# Reading a Minibinder Interface on a CBS Domain-Containing Protein

## The surface and the template

The binder covers a surface on a CBS domain-containing protein from Desulfovibrionaceae: two target helices lined with oily side chains, edged by charged residues and by a short strand. The binder is a 64-residue minibinder that lays its first and third helices across this surface.

Target sequence: MFKRRVGELAKRPLIVPADATVTQAADLMVRADVSCLAAVTGAKVVGFVTERELVRRLDVDLDPASPVRETLSRTVGGGILKDLSANEAIKTMLERKERHLPVIDVGGSLIGVVTDKELVDALAVDFMVENVDCRAVMRPEPICLPPEAPVQAALDRMREAGVGSVLAVTDGKAAGIFTERDALRAIMGQPERLADPVSAYMSRPVVSVPAEAMVYKVILYMRQKGVRRLAVTEADGRLAGVLTQPDILLYARRMG

Starting binder sequence: SPHPEFEKFEVEAQKEIQERVRKDYGMSEETYNEILSLINQFGAGNKEIDKKIIKKLKEVVLSK

On the target, Ala124, Val125, Met128 and Val129 form one greasy stretch, and Tyr216, Leu220 and Tyr221 form another. Asp121, Lys217, Arg223 and Lys225 supply charge. Ser208, Val209 and Pro210 lie on a strand at one edge, with Thr233 close by.

Structures and outcomes here are computed, not measured: each verdict on binding is a forecast drawn from a modelled interface. "The template" means the best design so far, beginning with the starting binder. Replacements are carried forward only when a design becomes the new template.

## Design 1: E5K + A13S

Problem: Two replacements fall on the binder's first helix. One reverses a charge and the other adds a small hydroxyl. How does the design compare with the template?

Solution: It is expected to be a much weaker binder, so the template stays. In the template, binder Glu5 forms a salt bridge with the target's Lys225, and binder Ala13 packs against the target's Lys217. The model places neither new side chain reliably. A likely factor is that Lys5 would bring positive charge towards a positive target residue, but the two effects cannot be separated.

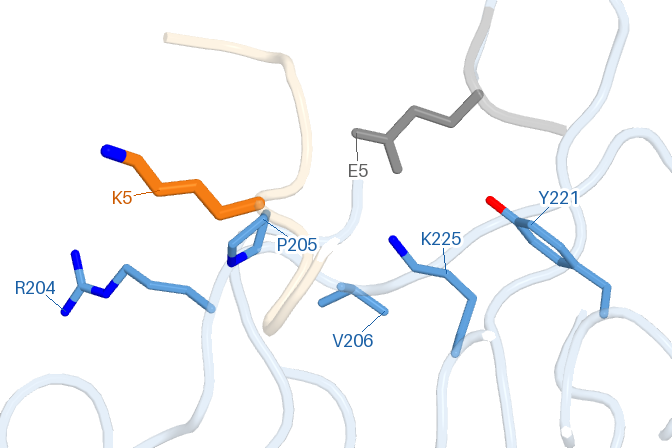
E5K laid onto the earlier design's pose, near target Arg204, Pro205, Val206, Tyr221 and Lys225; old side chain gray, new one orange, target residues blue. Each close-up shows one of several predicted models, with close polar atoms joined by dashes; the text goes by what most predictions agree on, which may be fewer bonds.

## Design 2: I17Y + V21W

Problem: Two aliphatic side chains on the first helix become large aromatic ones. Does more bulk help?

Solution: The design is expected to bind much more weakly than the template, which is kept. Binder Ile17 packs among the target's Ala124, Val125, Met128 and Tyr216, while Val21 touches Val125 and Met128. Neither aromatic replacement gets a dependable position in the model. The added size may be hard to accommodate here, though the pair does not show which residue matters more.

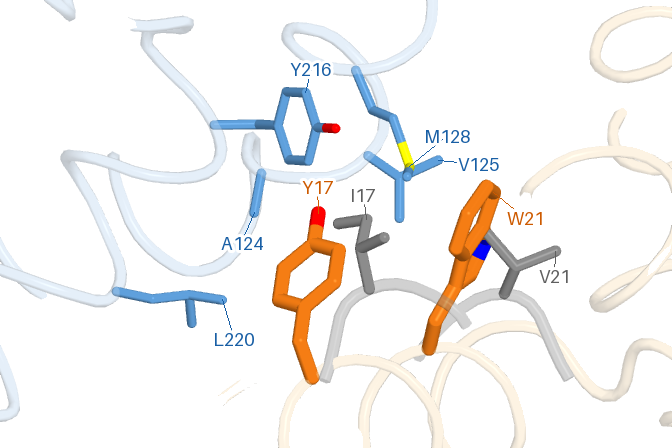
I17Y and V21W beside target Ala124, Val125, Met128, Tyr216 and Leu220.

## Design 3: I17H + I54M

Problem: Ile17 on the first helix becomes histidine, and Ile54 on the third helix becomes methionine. What follows?

Solution: This is another design expected to be a much weaker binder, and the template is unchanged. Ile17 has the four target neighbours just described, and Ile54 packs on the target's Met128 and Tyr216. Neither new side chain is modelled with confidence. Histidine is more polar than isoleucine, which probably suits the oily surroundings of position 17 poorly; the share owed to I54M is unknown.

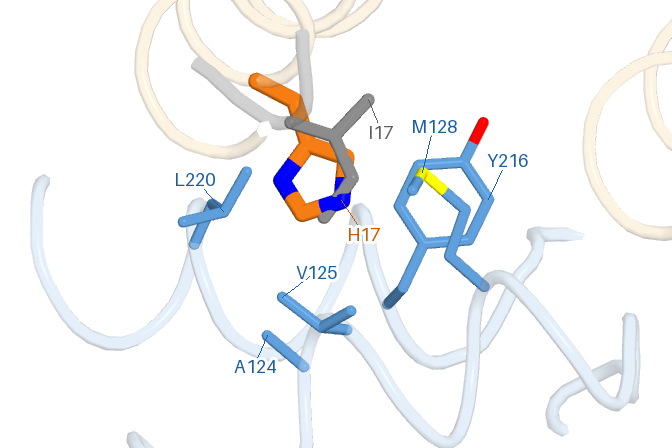
I17H beside target Ala124, Val125, Met128, Tyr216 and Leu220.

## Design 4: Q41E + I54Q

Problem: Residue 41 lies on the second helix and residue 54 on the third. One replacement adds negative charge, and the other trades an oily side chain for a polar one. Is this better or worse?

Solution: The design is expected to be a stronger binder than the template and takes its place, so both replacements are carried forward. The side chain of Gln54 hydrogen-bonds to the backbone of the target's Met128 and packs on Met128 and Asn131, giving up Ile54's contact with Tyr216. Residue 41 has no steady target contact before or after. Elsewhere, Ile17 gains Leu220, while Tyr25 loses Val125 and Lys58 loses Met128. The new hydrogen bond, which isoleucine cannot make, is a plausible reason, but Q41E is not tested separately.

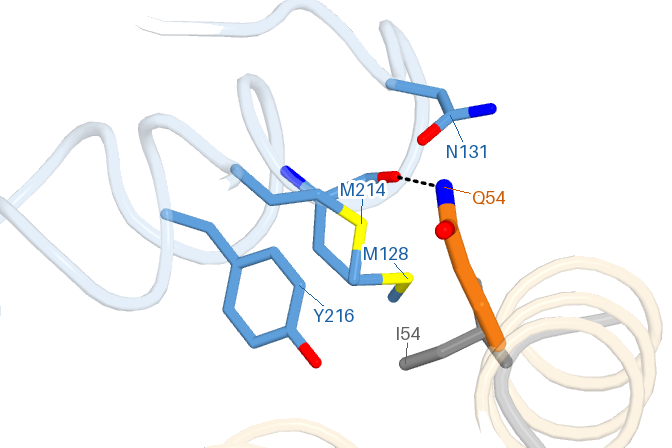
I54Q beside target Met128, Asn131, Met214 and Tyr216.

## Design 5: E10R + Y25L

Problem: On the first helix, an acid becomes a base and a tyrosine becomes leucine. Can the interface absorb both?

Solution: Predicted binding is much weaker, and the template stands. Binder Glu10 packs on the target's Lys217 and forms a salt bridge with it; Tyr25 has only a marginal contact with Val125. The model gives no trustworthy placement for either replacement. Arginine shares lysine's positive charge, so repulsion at position 10 is a reasonable suspect.

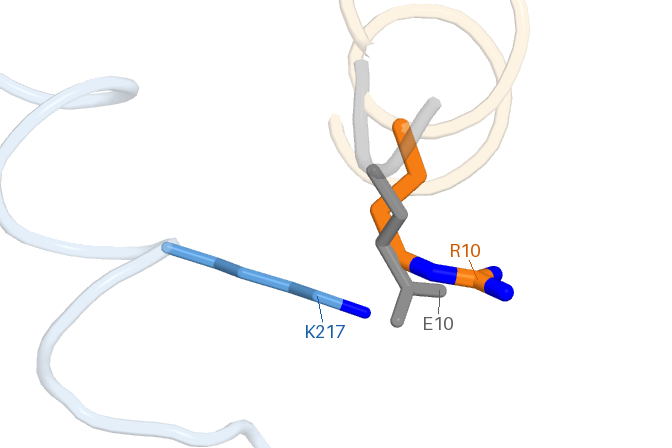
E10R beside target Lys217.

## Design 6: E10Q + Y25F

Problem: Now position 10 becomes neutral rather than positive, and tyrosine 25 loses its hydroxyl. Is this milder pair tolerated?

Solution: No: it too is expected to be a much weaker binder than the template, which remains in place. The positions of Gln10 and Phe25 are uncertain in the model. Glutamine has no charge with which to keep Glu10's salt bridge to the target's Lys217, which may explain part of the loss. Phe25 changes alongside it, so the cause is not isolated.

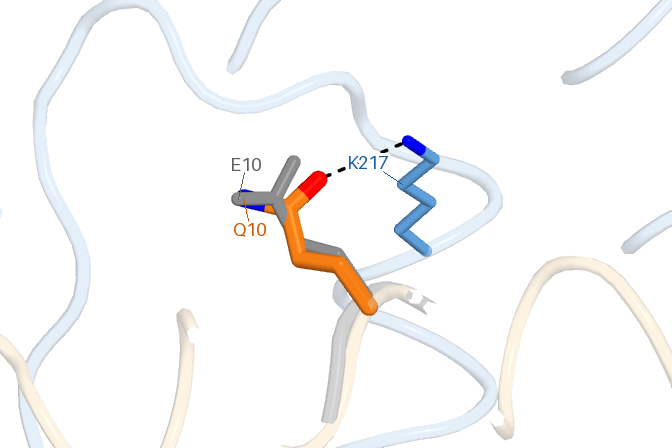
E10Q beside target Lys217.

## Design 7: V21Q + Q54L

Problem: Polarity moves in opposite directions: Val21 becomes glutamine and Gln54 becomes leucine. What is the net effect?

Solution: The design is expected to be a much weaker binder, and neither replacement is kept. In the template, Val21 packs on the target's Val125, and Gln54 holds its hydrogen bond to the Met128 backbone while touching Asn131. Both new side chains lack a reliable pose. Leucine cannot make that side-chain hydrogen bond, which may contribute, as may the polar group at position 21.

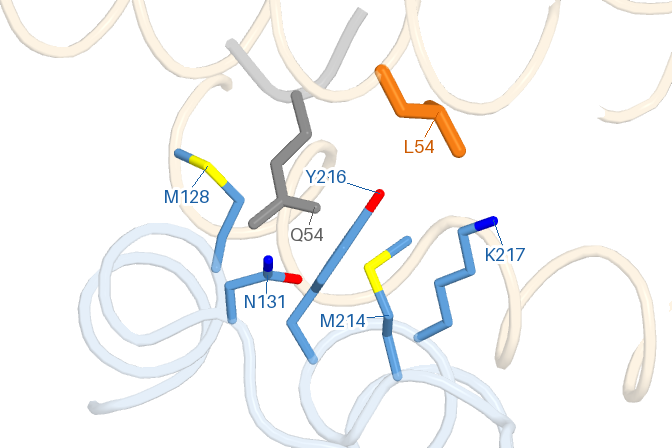
Q54L laid onto the earlier design's pose, near target Met128, Asn131, Met214, Tyr216 and Lys217.

## Design 8: E10D + Y25N

Problem: Aspartate keeps the negative charge of Glu10 on a shorter side chain, while asparagine replaces Tyr25. Is keeping the charge enough?

Solution: Not in this pairing, which is expected to bind much more weakly than the template. Glu10 meets the target's Lys217 and Tyr25 grazes Val125, but the model settles on no clear pose for Asp10 or Asn25. Since the charge at position 10 is preserved, charge does not explain the result, and the contacts leave the cause open.

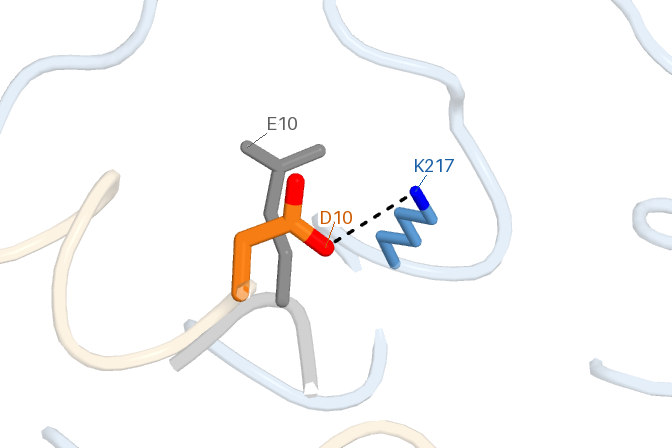
E10D beside target Lys217.

## Design 9: F9I + E16D

Problem: A first-helix phenylalanine becomes isoleucine, and a glutamate further along becomes aspartate. Which way does the prediction go?

Solution: It goes strongly down: the design is expected to be a much weaker binder, and the template holds. Phe9 packs on the target's Leu220, Tyr221 and Gln224; Ile9 keeps the last two but loses Leu220. Asp16 retains Glu16's contact with Leu220 and gains a salt bridge with Arg223. Isoleucine lacks the aromatic ring, which probably matters here, and the added salt bridge does not rescue the pair.

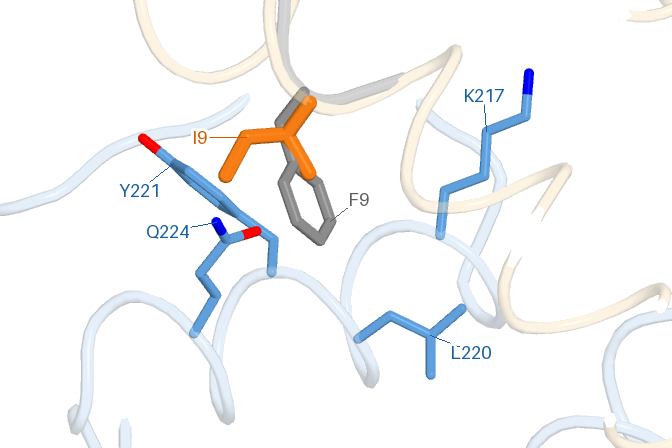
F9I beside target Lys217, Leu220, Tyr221 and Gln224.

## Design 10: F9Q + E16G

Problem: The same two positions now receive glutamine and glycine. How does this pair fare?

Solution: Against the template, it is expected to be a much weaker binder, and nothing carries over. Phe9's three target contacts and Glu16's packing on Leu220 have no dependable counterparts in the model. Glutamine is polar and has no ring, a likely handicap beside Leu220 and Tyr221, while glycine has no side chain to offer. Their separate costs are unknown.

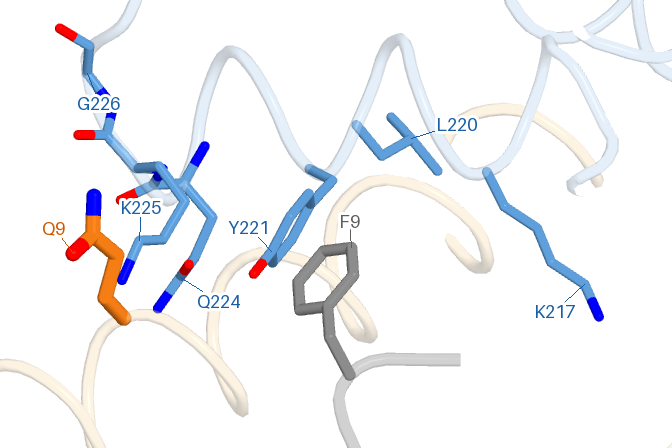
F9Q laid onto the earlier design's pose, near target Lys217, Leu220, Tyr221, Gln224, Lys225 and Gly226.

## Design 11: Q14L + I49A

Problem: Gln14 on the first helix becomes oily, and Ile49 on the third becomes smaller. Does the design gain or lose?

Solution: It is expected to be a stronger binder and becomes the new template, with both replacements carried forward. Gln14 has only a glancing contact with the target's Tyr216 and Lys217, whereas Leu14 packs firmly on both. Residue 49 makes no steady target contact in either design, and Ile17 loses Leu220. An oily side chain plausibly suits the face of Tyr216 better, although I49A could also contribute.

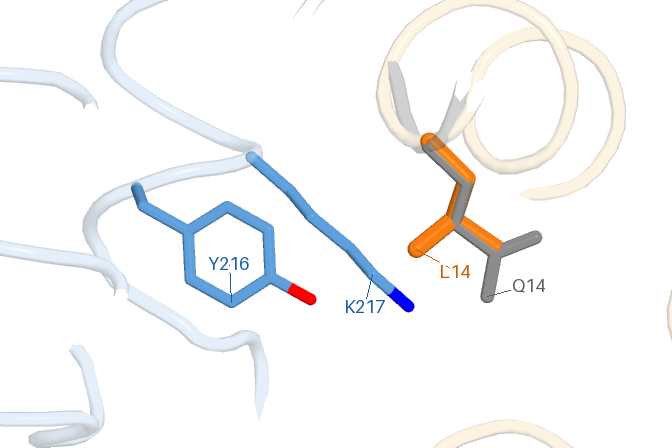
Q14L beside target Tyr216 and Lys217.

## Design 12: H3E + A13S

Problem: His3, in the loop before the first helix, becomes glutamate, and Ala13 becomes serine. Is the edge of the interface forgiving?

Solution: Not of this pair, which is expected to be a much weaker binder; the template stays. His3 hydrogen-bonds to the target's Ser208 and Thr233 and packs on Ser208, Val209 and Pro210, while Ala13 packs on Lys217. Neither replacement is placed confidently. Glutamate lacks histidine's ring for packing, a possible reason, but A13S may share the blame.

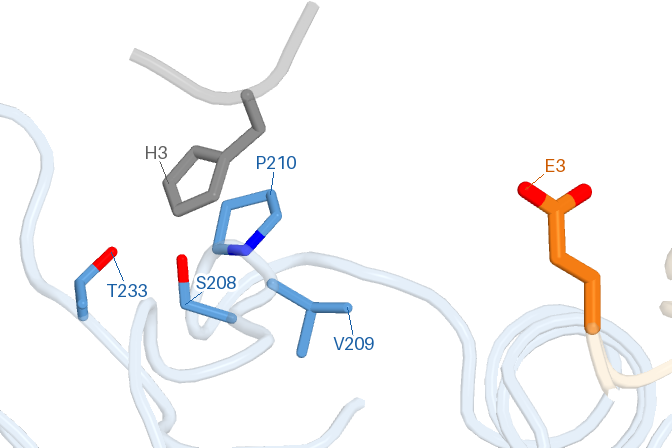
H3E laid onto the earlier design's pose, near target Ser208, Val209, Pro210 and Thr233.

## Design 13: E10D + D50N

Problem: Asp10 returns, this time with an asparagine in place of Asp50 on the third helix. What changes?

Solution: The design is expected to be a weaker binder than the template, which is retained. Asp10 keeps both the packing and the salt bridge with the target's Lys217, but Asn50 loses the salt bridge that Asp50 makes with the same lysine. Losing that charge is the likelier reason. Other contacts shift too: Arg20 gains Leu220, Leu14 loses Lys217, and Gln54 exchanges its Met128 backbone hydrogen bond for one to Tyr216 and leaves Asn131.

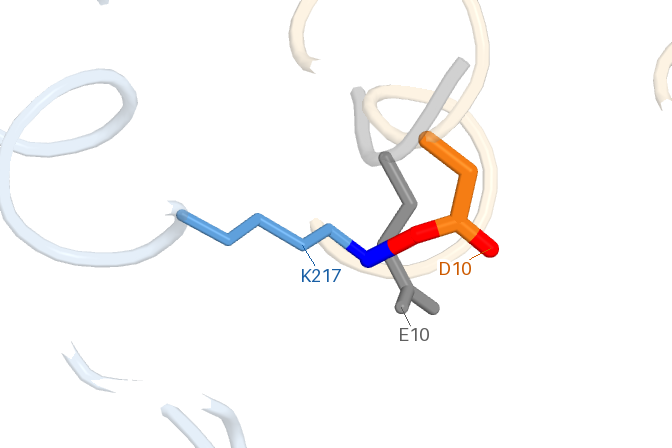
E10D beside target Lys217.

## Design 14: F6Y + V61F

Problem: Phe6 on the first helix gains a hydroxyl, and Val61 on the third becomes a larger aromatic. Does either matter?

Solution: Together they are expected to bind about as well as the template, which is kept. Tyr6 holds most of Phe6's packing, on the target's Val209, Pro210, Ala213, Lys217 and Tyr221, but loses Val218; its backbone hydrogen-bonds to Tyr221. Phe61 keeps Val61's contact with Val129 and adds Val125. Both positions stay largely nonpolar, which fits the small effect.

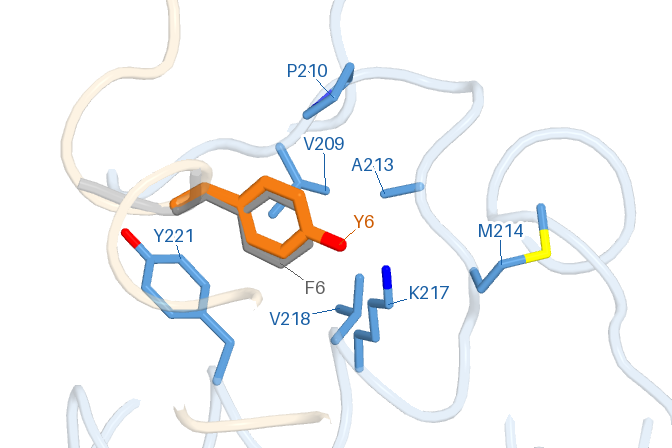
F6Y beside target Val209, Pro210, Ala213, Met214, Lys217, Val218 and Tyr221.

## Design 15: H3Y + E7D

Problem: His3 becomes tyrosine, and Glu7 on the first helix is shortened to aspartate. Is the balance disturbed?

Solution: Hardly: the design is expected to be neither a stronger nor a weaker binder, and the template remains. Tyr3 still packs on the target's Ser208, Val209 and Pro210 and hydrogen-bonds to Thr233. Its side chain adds hydrogen bonds to the backbone of Thr233 and Glu234 but loses the one to Ser208. Residue 7 has no steady target contact either way. Like histidine, tyrosine combines a ring with a polar group, which may be why it serves.

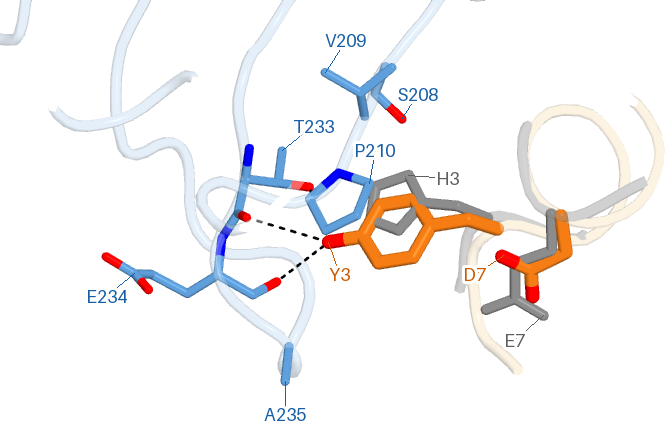
H3Y and E7D, with target Ser208, Val209, Pro210, Thr233, Glu234 and Ala235.

## Design 16: E10D + V21K

Problem: Asp10 is now paired with a lysine at position 21. What is expected?

Solution: A much weaker binder than the template, so neither replacement is adopted. Val21 packs on the target's Val125 and Glu10 engages Lys217, but the model is unsure of both new side chains. A charged lysine is a poor match for Val125, a probable factor, while aspartate at least preserves the charge at position 10.

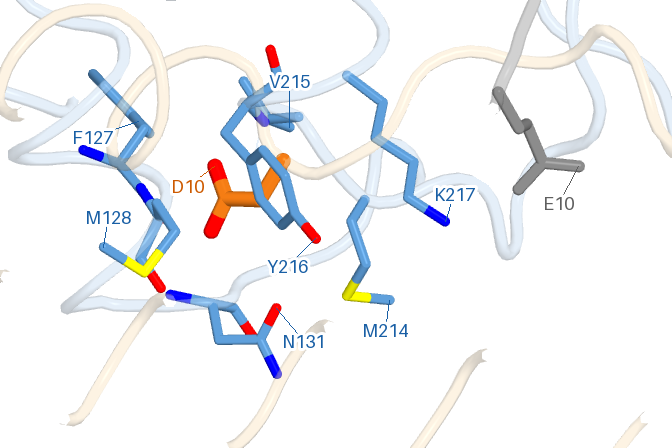
E10D laid onto the earlier design's pose, near target Phe127, Met128, Asn131, Met214, Val215, Tyr216 and Lys217.

## The best design

The last template is the best overall. It carries Q14L, Q41E, I49A and I54Q, and is expected to be a much stronger binder than the starting design.

Final binder sequence: SPHPEFEKFEVEALKEIQERVRKDYGMSEETYNEILSLINEFGAGNKEADKKIQKKLKEVVLSK

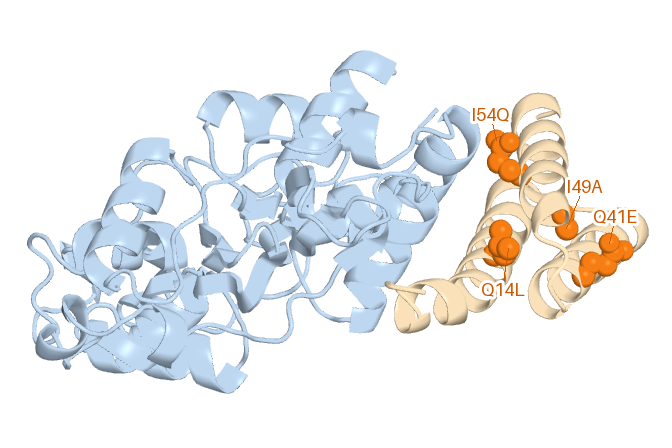
The whole final complex, target pale blue and binder pale orange, with side chains that differ from the start as orange spheres.

## What this target wants from a binder

The predictions favor a first helix with an oily face. Ile17 and Val21 sit against the target's Val125 region, and every polar, charged or bulky aromatic replacement tried there belongs to a much weaker pair. Phe9 appears to need its ring, position 6 accepts phenylalanine or tyrosine, and leucine at position 14 looks favorable over Tyr216.

Around the target's Lys217, negative charge is favored. Glu10 is the safest choice; aspartate can keep the contact, but no pair containing it matches the template. Asp50 also seems worth keeping. Glu5 facing Lys225 follows the same logic, though its reversal is tested only alongside A13S.

At position 54, glutamine is favored for its hydrogen bond to the Met128 backbone, while position 61 tolerates valine or phenylalanine. At position 3, a ring with a polar group, histidine or tyrosine, suits the strand edge. Avoid positive charge facing the target's lysines and polar groups against its valines. Keep some doubt throughout: every design changes two residues, so Ala13 and Tyr25, in particular, are never judged alone.